A methionine on a helix of the target, a bacterial YdhG-like domain-containing protein, marks this binding site. Around it lie leucines, glutamines and glutamates, along with the short tail that ends the chain. The binder is a nanobody of 126 residues.

Target sequence: MTPFESSEVKAVFNQYSPQCKEALLTIRQLIIDTSAELTPHEKLVENLKWNQPTYTAKAGTPIRIGIFEETKIALFFHCQTTLIEQFRELFTDTLVFSKNRAIVMDPTKPLPINDLKLCIQMGLTYHSS

Starting nanobody: EVQLLESGGGEVQPGGSLRLSCAASGFTFSDYEMSWYRQAPGKQREWVSTIDRGGTTYYAESVKGRFTISRDNAKNTLYLQMSSLRAEDTAVYYCAAAILVPLSPRFRSKIYFLYWGQGTLVTVKP

Co-folded model of the target and the binder:
């Protein structure tokens, strides 16, 4: 597991319930691994926005992760992007969405790693030409 | 069918040099970003170097100044010139090709397709 560089981000993960923390750390590692695979020569920025861990690549749009409605977890994307609209078209049967901003998941169930990796790729490269 | 075939691996003494090649077929080579990765026994695969479509090169800190990546688009071949080799450079070296393609004409989003070679072993003797 990739160590935290920011004590503030680490502290946020330490506040999650154990099951949410485990799931969100898995998603964190998936974001980091996906970025390293796609753009190993560019840094992925990890910080906080609205007290949520946030991941930004130079050519992408920020991806946030966190708690959704107390008991669920989510990946959040900026509502002005077309990302959630695209995700709905691609993953109608396998992912659950909230409005135009979130992929919502149950942290007690297996995470849909392959589908999430594709969504993460699309966020990390959203502004690529 | 996309194929990437590495060659040029072998045994070398510390301080020595090797040149790796990766012959590509089944795609338009000049459209792809090309990379080298390596995996030492019992370790995670690690990025070594990338050359983009425009010829800009990037290197991991552990290899800067010792390794040179290049491509010959006319021969569909990627190269890695390795010099000043050390024991820690011992690994299987993999060629990788990446292309960013649009998912749909309706949306601007793109996705990477990443292809891998089978690898070539480089051993730097202690």
């Amino acid at each position: 597991m990739t160590p935290f560089e920011s004590s503030e981000v680490k502290a946020v993960f330490n506040q999650y319930s154990p099951q949410c923390k485990e799931a969100l750390l898995t998603i964190r590692q998936l974001i980091i691994d996906t970025s390293a695979e796609l753009t190993p020569h560019e840094k992925l920025v990890e910080n906080l926005k609205w007290n949520q861990p946030t991941y930004t690549a130079k050519a992408g749009t920020p991806i946030r992760i966190g708690i959704f409605e107390e008991t669920k977890i989510a990946l959040f994307f900026h509502c002005q992007t077309t990302l959630i609209e695209q995700f709905r078209e691609l993953f109608t049967d396998t992912l659950v969405f909230s409005k135009n901003r979130a992929i919502v998941m149950d942290p007690t169930k297996p995470l849909p790693i392959n589908d999430l990796k594709l969504c993460i790729q699309m966020g990390l490269t959203y502004h690529s030409s | 069918e996309v194929q990437l075939l590495e060659s040029g691996g072998g045994e070398v003494q510390p301080g020595g040099s090797l040149r790796l090649s990766c012959a590509a077929s089944g795609f338009t080579f000049s459209d792809y970003e090309m990379s080298w990765y390596r995996q030492a026994p019992g370790k995670q695969r690690e990025w070594v170097s990338t050359i983009d479509r425009g010829g800009t090169t990037y290197y991991a800190e552990s290899v800067k100044g010792r390794f040179t990546i290049s491509r010959d688009n006319a021969k569909n071949t990627l190269y890695l010139q390795m010099s000043s080799l050390r024991a820690e450079d011992t690994a299987v070296y993999y060629c990788a090709a990446a292309i960013l393609v649009p998912l749909s004409p309706r949306f601007r989003s793109k996705i990477y397709f990443l292809y891998w070679g089978q690898g070539t072993l480089v051993t730097v003797k202690p």

Numbering runs sequentially along each chain, with no antibody scheme. All structures and effects on binding described here come from computational prediction, not from laboratory measurement.

At the start, the nanobody's W47 and Y58 rest against target H41, and its third binding loop, CDR3, supplies the rest of the main contacts, including those to the methionine, target M122. Each variant makes one or two swaps in the baseline, the best design so far.

## Variant 1: S109G

Which way does predicted affinity move with S109G in CDR3?

Result: Sharply upward. The serine hydrogen-bonds to target Q86 and rests on M122, whereas glycine only grazes target M122, T125 and Y126. Binder R106 loses its salt bridge to target E85, but binder R108 gains hydrogen bonds to target Q86 and Y126, and binder Y112 gains one to target E37. Removing the side chain may let the loop settle more favorably. S109G joins the baseline.

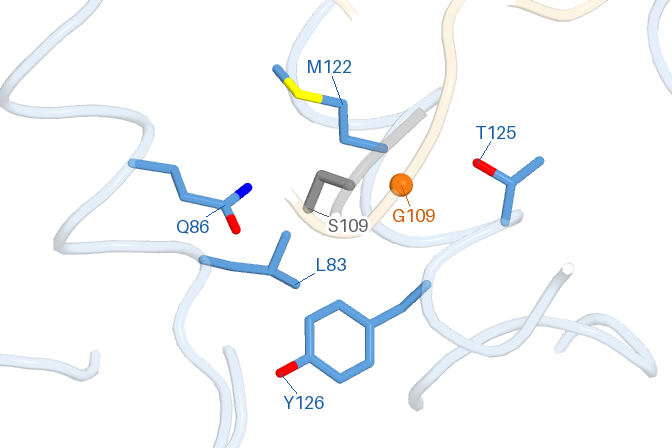
S109G beside target Q86, M122, T125 and Y126, with the old side chain in gray, the new residue in orange and target residues in blue. Throughout, dashed lines are the polar contacts of just the one model drawn; some don't hold up in repeat predictions, and the text doesn't count them.

## Variant 2: P102R

How would P102R in CDR3 change the interaction with the target?

Result: It is predicted to strengthen it. Proline has no lasting contact, while arginine hydrogen-bonds to the backbone of target S128 and S129. Its long, positive side chain plausibly suits the exposed oxygens at the chain's end. Binder L103 leaves target M122 and binder Y112 loses a bond to target K117, but the swap is kept.

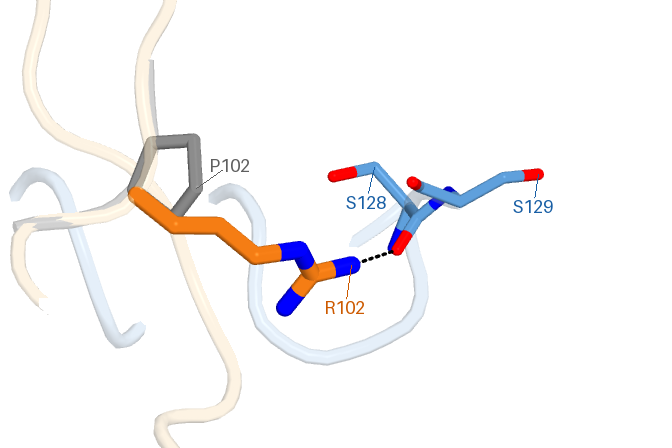
P102R with target S128 and S129.

## Variant 3: R108G

Would R108G, in CDR3, bind better or worse than the baseline?

Result: Far worse, by prediction. Arginine lies against target Y126 and bonds through its own backbone to target Q86. Glycine keeps only faint contact with either. Losing the side chain probably removes packing and loosens the backbone too.

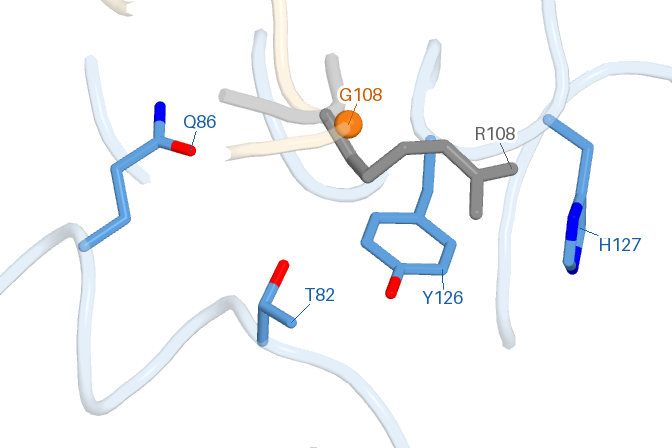
R108G with target T82, Q86, Y126 and H127.

## Variant 4: V101M

Where does the CDR3 swap V101M land relative to the baseline?

Result: Below it in predicted binding. Neither residue makes steady contact with the target. Binder K110 gains packing against target S128, while framework residue W47 loses target P40 and H41. The contacts do not explain how the swap causes this shift.

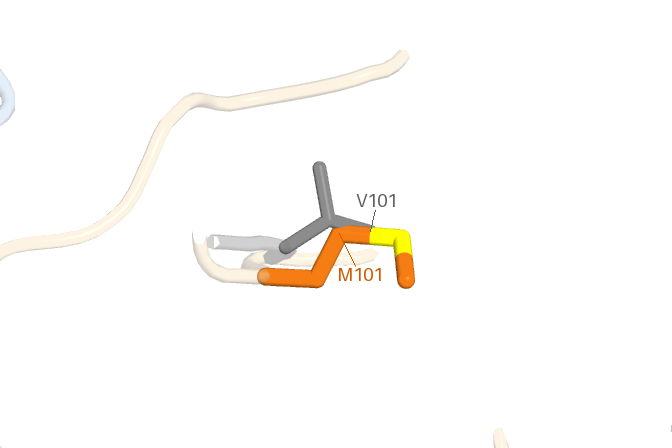
V101M, with no target residue near enough to draw.

## Variant 5: E33Y+F107Y

In which direction does E33Y+F107Y push binding?

Result: Steeply downward in the prediction. In the baseline, E33 in CDR1 skims target L38 and H41, and F107 in CDR3 covers target Q86, E89 and L90. The variant cannot be placed reliably on the target, so its contacts are unknown and neither swap can be singled out.

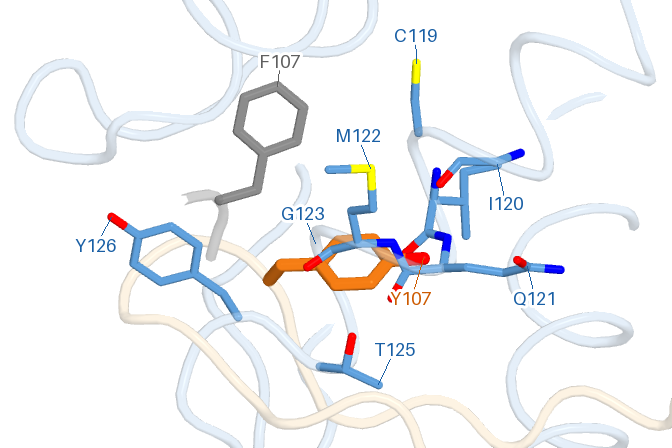
F107Y, with the variant laid onto the earlier design's pose, near target L118, Q121, M122 and Y126.

## Variant 6: R108I+I111H

True or false: with R108I+I111H in CDR3, the nanobody no longer binds as well as the baseline.

Result: True, it is expected to bind much less well. Binder R108 normally engages target Q86 and Y126, and binder I111 sits on target L118 and M122. No trustworthy arrangement emerges for the variant. Losing the arginine or putting polar histidine on a hydrophobic patch could each contribute.

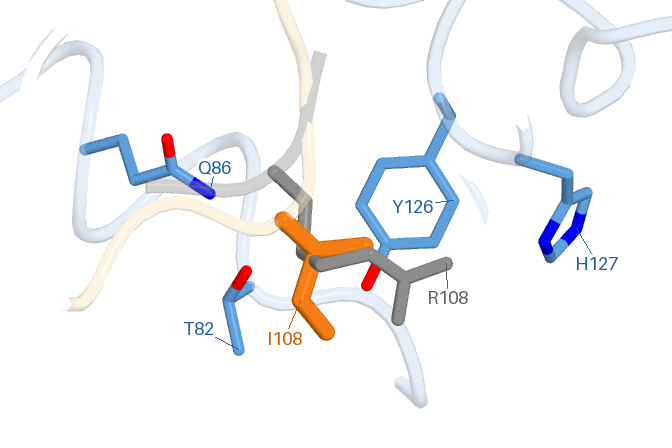
R108I with target T82, Q86, Y126 and H127.

## Variant 7: G109I

Which way does affinity move with G109I?

Result: Far downward, as modelled. Glycine lies just within reach of target M122, T125 and Y126, and with isoleucine the binder's position becomes uncertain. A bulky, branched side chain probably does not fit where the loop passes so close.

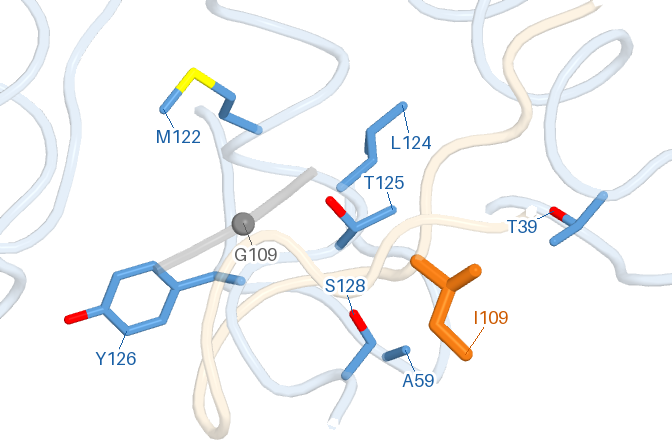
G109I, with the variant laid onto the earlier design's pose, near target M122, T125 and Y126.

## Variant 8: I111Q

How would I111Q change the interaction?

Result: It would greatly weaken it, the prediction says. Isoleucine nestles against target L118 and M122, whereas glutamine merely brushes target Q121. Binder L103 shifts from target L90 to M122, and the backbones of binder R108 and K110 lose their bonds to target Q86 and T125. A polar amide seems a poor match for this greasy patch.

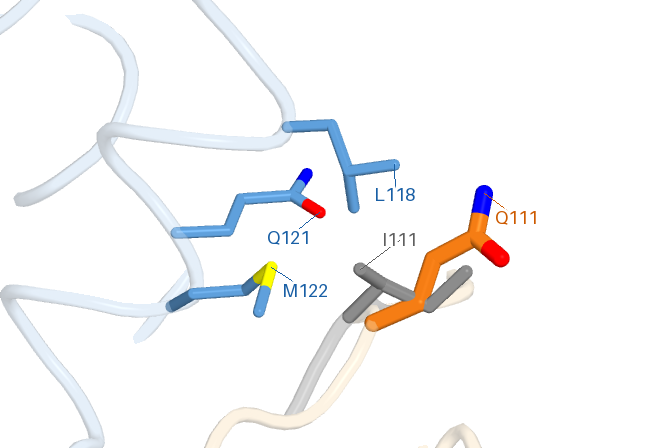
I111Q with target L118, Q121 and M122.

## Variant 9: A98K+F107W

Would A98K+F107W, both in CDR3, bind better or worse than the baseline?

Result: Better, by prediction. Alanine has no steady contact, but lysine lies along target L38 and hydrogen-bonds to the backbone of target E37 and L38. Its positive tip likely suits the free carbonyls at this helix end. Tryptophan covers target Q86, E89 and L90, as phenylalanine does. Binder K110 also gains a backbone bond to target M122, and binder Y112 regains target K117. The credit cannot be divided here, and both swaps enter the baseline.

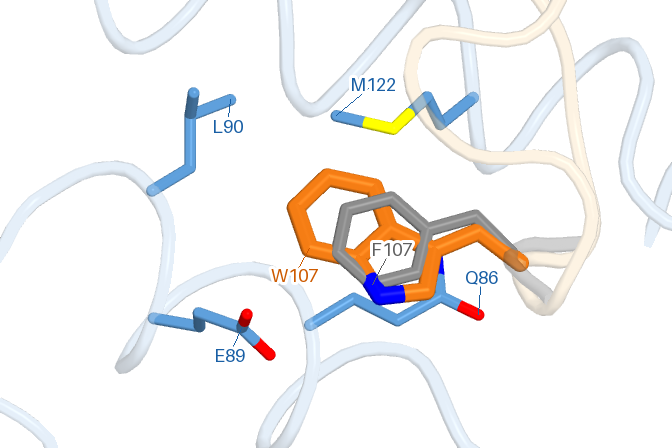
F107W with target Q86, E89, L90 and M122.

## Variant 10: Y112F

Where does the CDR3 swap Y112F land relative to the baseline?

Result: Far below it in computed binding. Tyrosine hydrogen-bonds to target E37 and K117 and presses against target E37, L38 and Q121. Phenylalanine retains only a backbone bond to target Q121, and binder R102 and R108 lose bonds to the target's tail. The residues differ by just a hydroxyl, which apparently holds the ring in place.

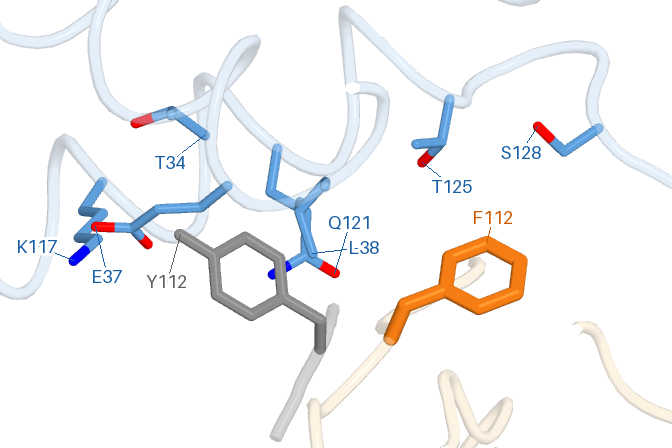
Y112F with target E37, L38, K117 and Q121.

## Variant 11: G109D

In which direction does G109D push binding?

Result: Strongly downward in the prediction. Aspartate presses on target Q86 and M122, where glycine makes little contact, and binder W107 gains contacts too. However, binder L100 leaves target L38, and binder R102 releases target S128 and S129. The added side chain may lever the loop away from those partners.

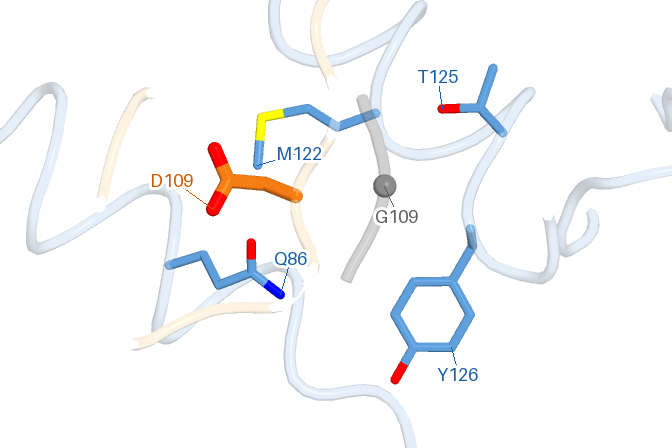
G109D with target Q86, M122, T125 and Y126.

## Variant 12: G109S

True or false: with G109S, the nanobody no longer binds as well as the baseline.

Result: True, predicted binding is much weaker. The restored serine leans on target M122, but binder L100, R102 and R108 lose their links to target L38, S129 and Q86, respectively. Since hydrophobic, acidic and small polar residues all trail glycine, the constraint is probably space or backbone shape.

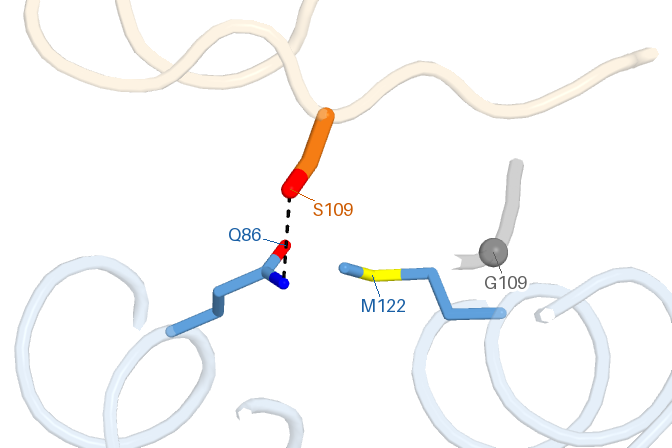
G109S, with the old binder laid onto the new pose, beside target Q86 and M122.

## Variant 13: K98V

Which way does affinity move with K98V?

Result: Sharply downward, as computed. Valine still touches target L38, but its side chain cannot make lysine's hydrogen bonds to the target backbone. Despite some new contacts elsewhere, binder L100 loses target L38 and binder R102 loses the target's tail. This suggests that lysine's reach and charged tip matter beyond simple packing.

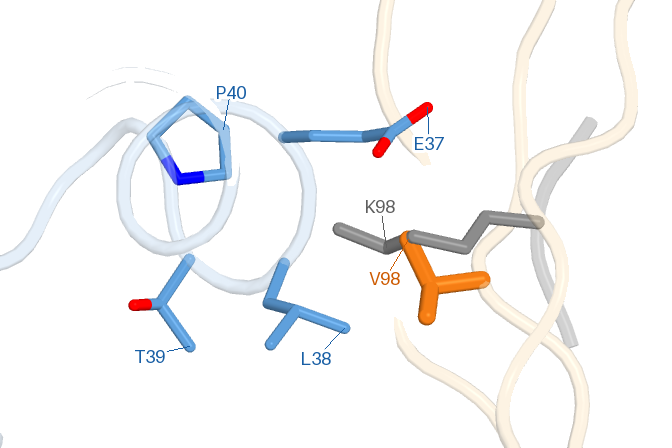
K98V with target E37, L38, T39 and P40.

## Variant 14: L100V+W107H

How would L100V+W107H, both in CDR3, change the interaction?

Result: It is expected to weaken it. Leucine reaches target L38, and the shorter valine does not. Histidine keeps tryptophan's contact with target Q86 and L90 and trades packing against target E89 for a hydrogen bond. Less buried hydrophobic surface is a plausible cause, at either position or both.

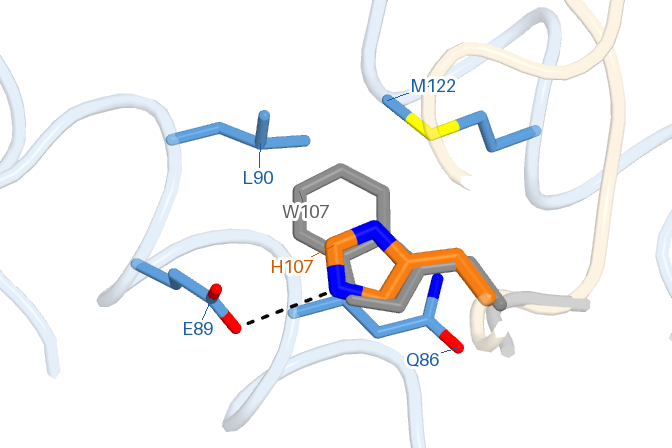
W107H with target Q86, E89, L90 and M122.

## Variant 15: R102K+R108Y

Would R102K+R108Y bind better or worse than the baseline?

Result: Far worse, by prediction. Lysine keeps the charge but loses the bonds to target S128 and S129. Tyrosine only grazes target Q86, giving up arginine's bonds to target Q86, Y126 and H127. Binder W107 rearranges its contacts, and binder K98 and L100 lose some of theirs. Arginine's broad hydrogen-bonding tip may matter at both sites, though the paired swaps leave each one's share unknown.

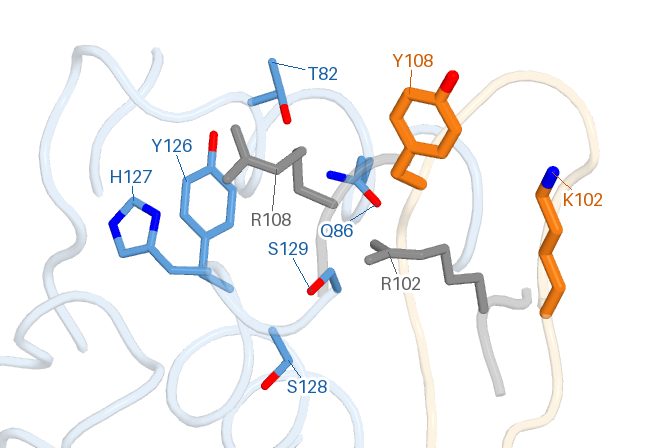
R102K+R108Y with target Q86, Y126, H127, S128 and S129.

## The final design and what the target wants

The best design is variant 9, which carries S109G+P102R+A98K+F107W. It is predicted to bind far better than the starting nanobody, and its interface is modelled with confidence.

Final nanobody: EVQLLESGGGEVQPGGSLRLSCAASGFTFSDYEMSWYRQAPGKQREWVSTIDRGGTTYYAESVKGRFTISRDNAKNTLYLQMSSLRAEDTAVYYCAAKILVRLSPRWRGKIYFLYWGQGTLVTVKP

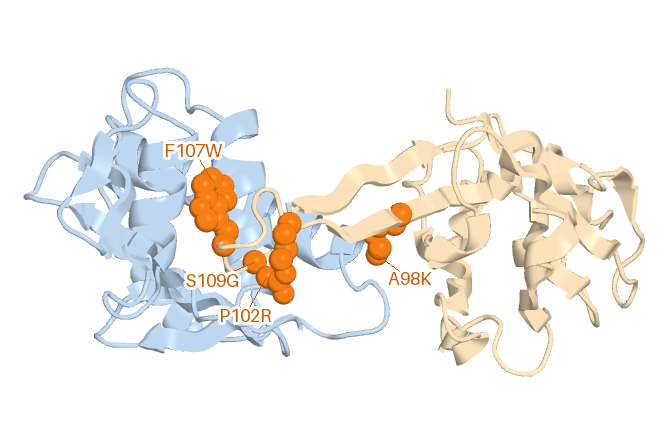
The whole final complex, with the target in pale blue, the binder in pale orange and side chains that differ from the start as orange spheres.

The predictions favor a CDR3 that lies close against the target's helices and hydrogen-bonds to exposed backbone nearby. That means lysine at binder position 98 for target E37 and L38, and arginines at binder positions 102 and 108 for the target's tail from Y126 to S129. They also favor a hydrophobic isoleucine at binder position 111 against target L118, and a tyrosine at 112 whose hydroxyl reaches target E37 and K117. Binder L100 on target L38 and binder W107 on target Q86, E89 and L90 add packing, though the evidence for them comes only from paired swaps. Outside CDR3, binder W47 and Y58 hold the target loop around H41.

The predictions argue against replacing glycine at binder position 109, making 111 polar, removing the hydroxyl at 112, or stripping the long basic side chains from 98 and 108. They also disfavor methionine at 101, even though that position makes no steady contact. A swap is best judged across the whole interface, since a contact gained in one place can come with losses farther along the loop.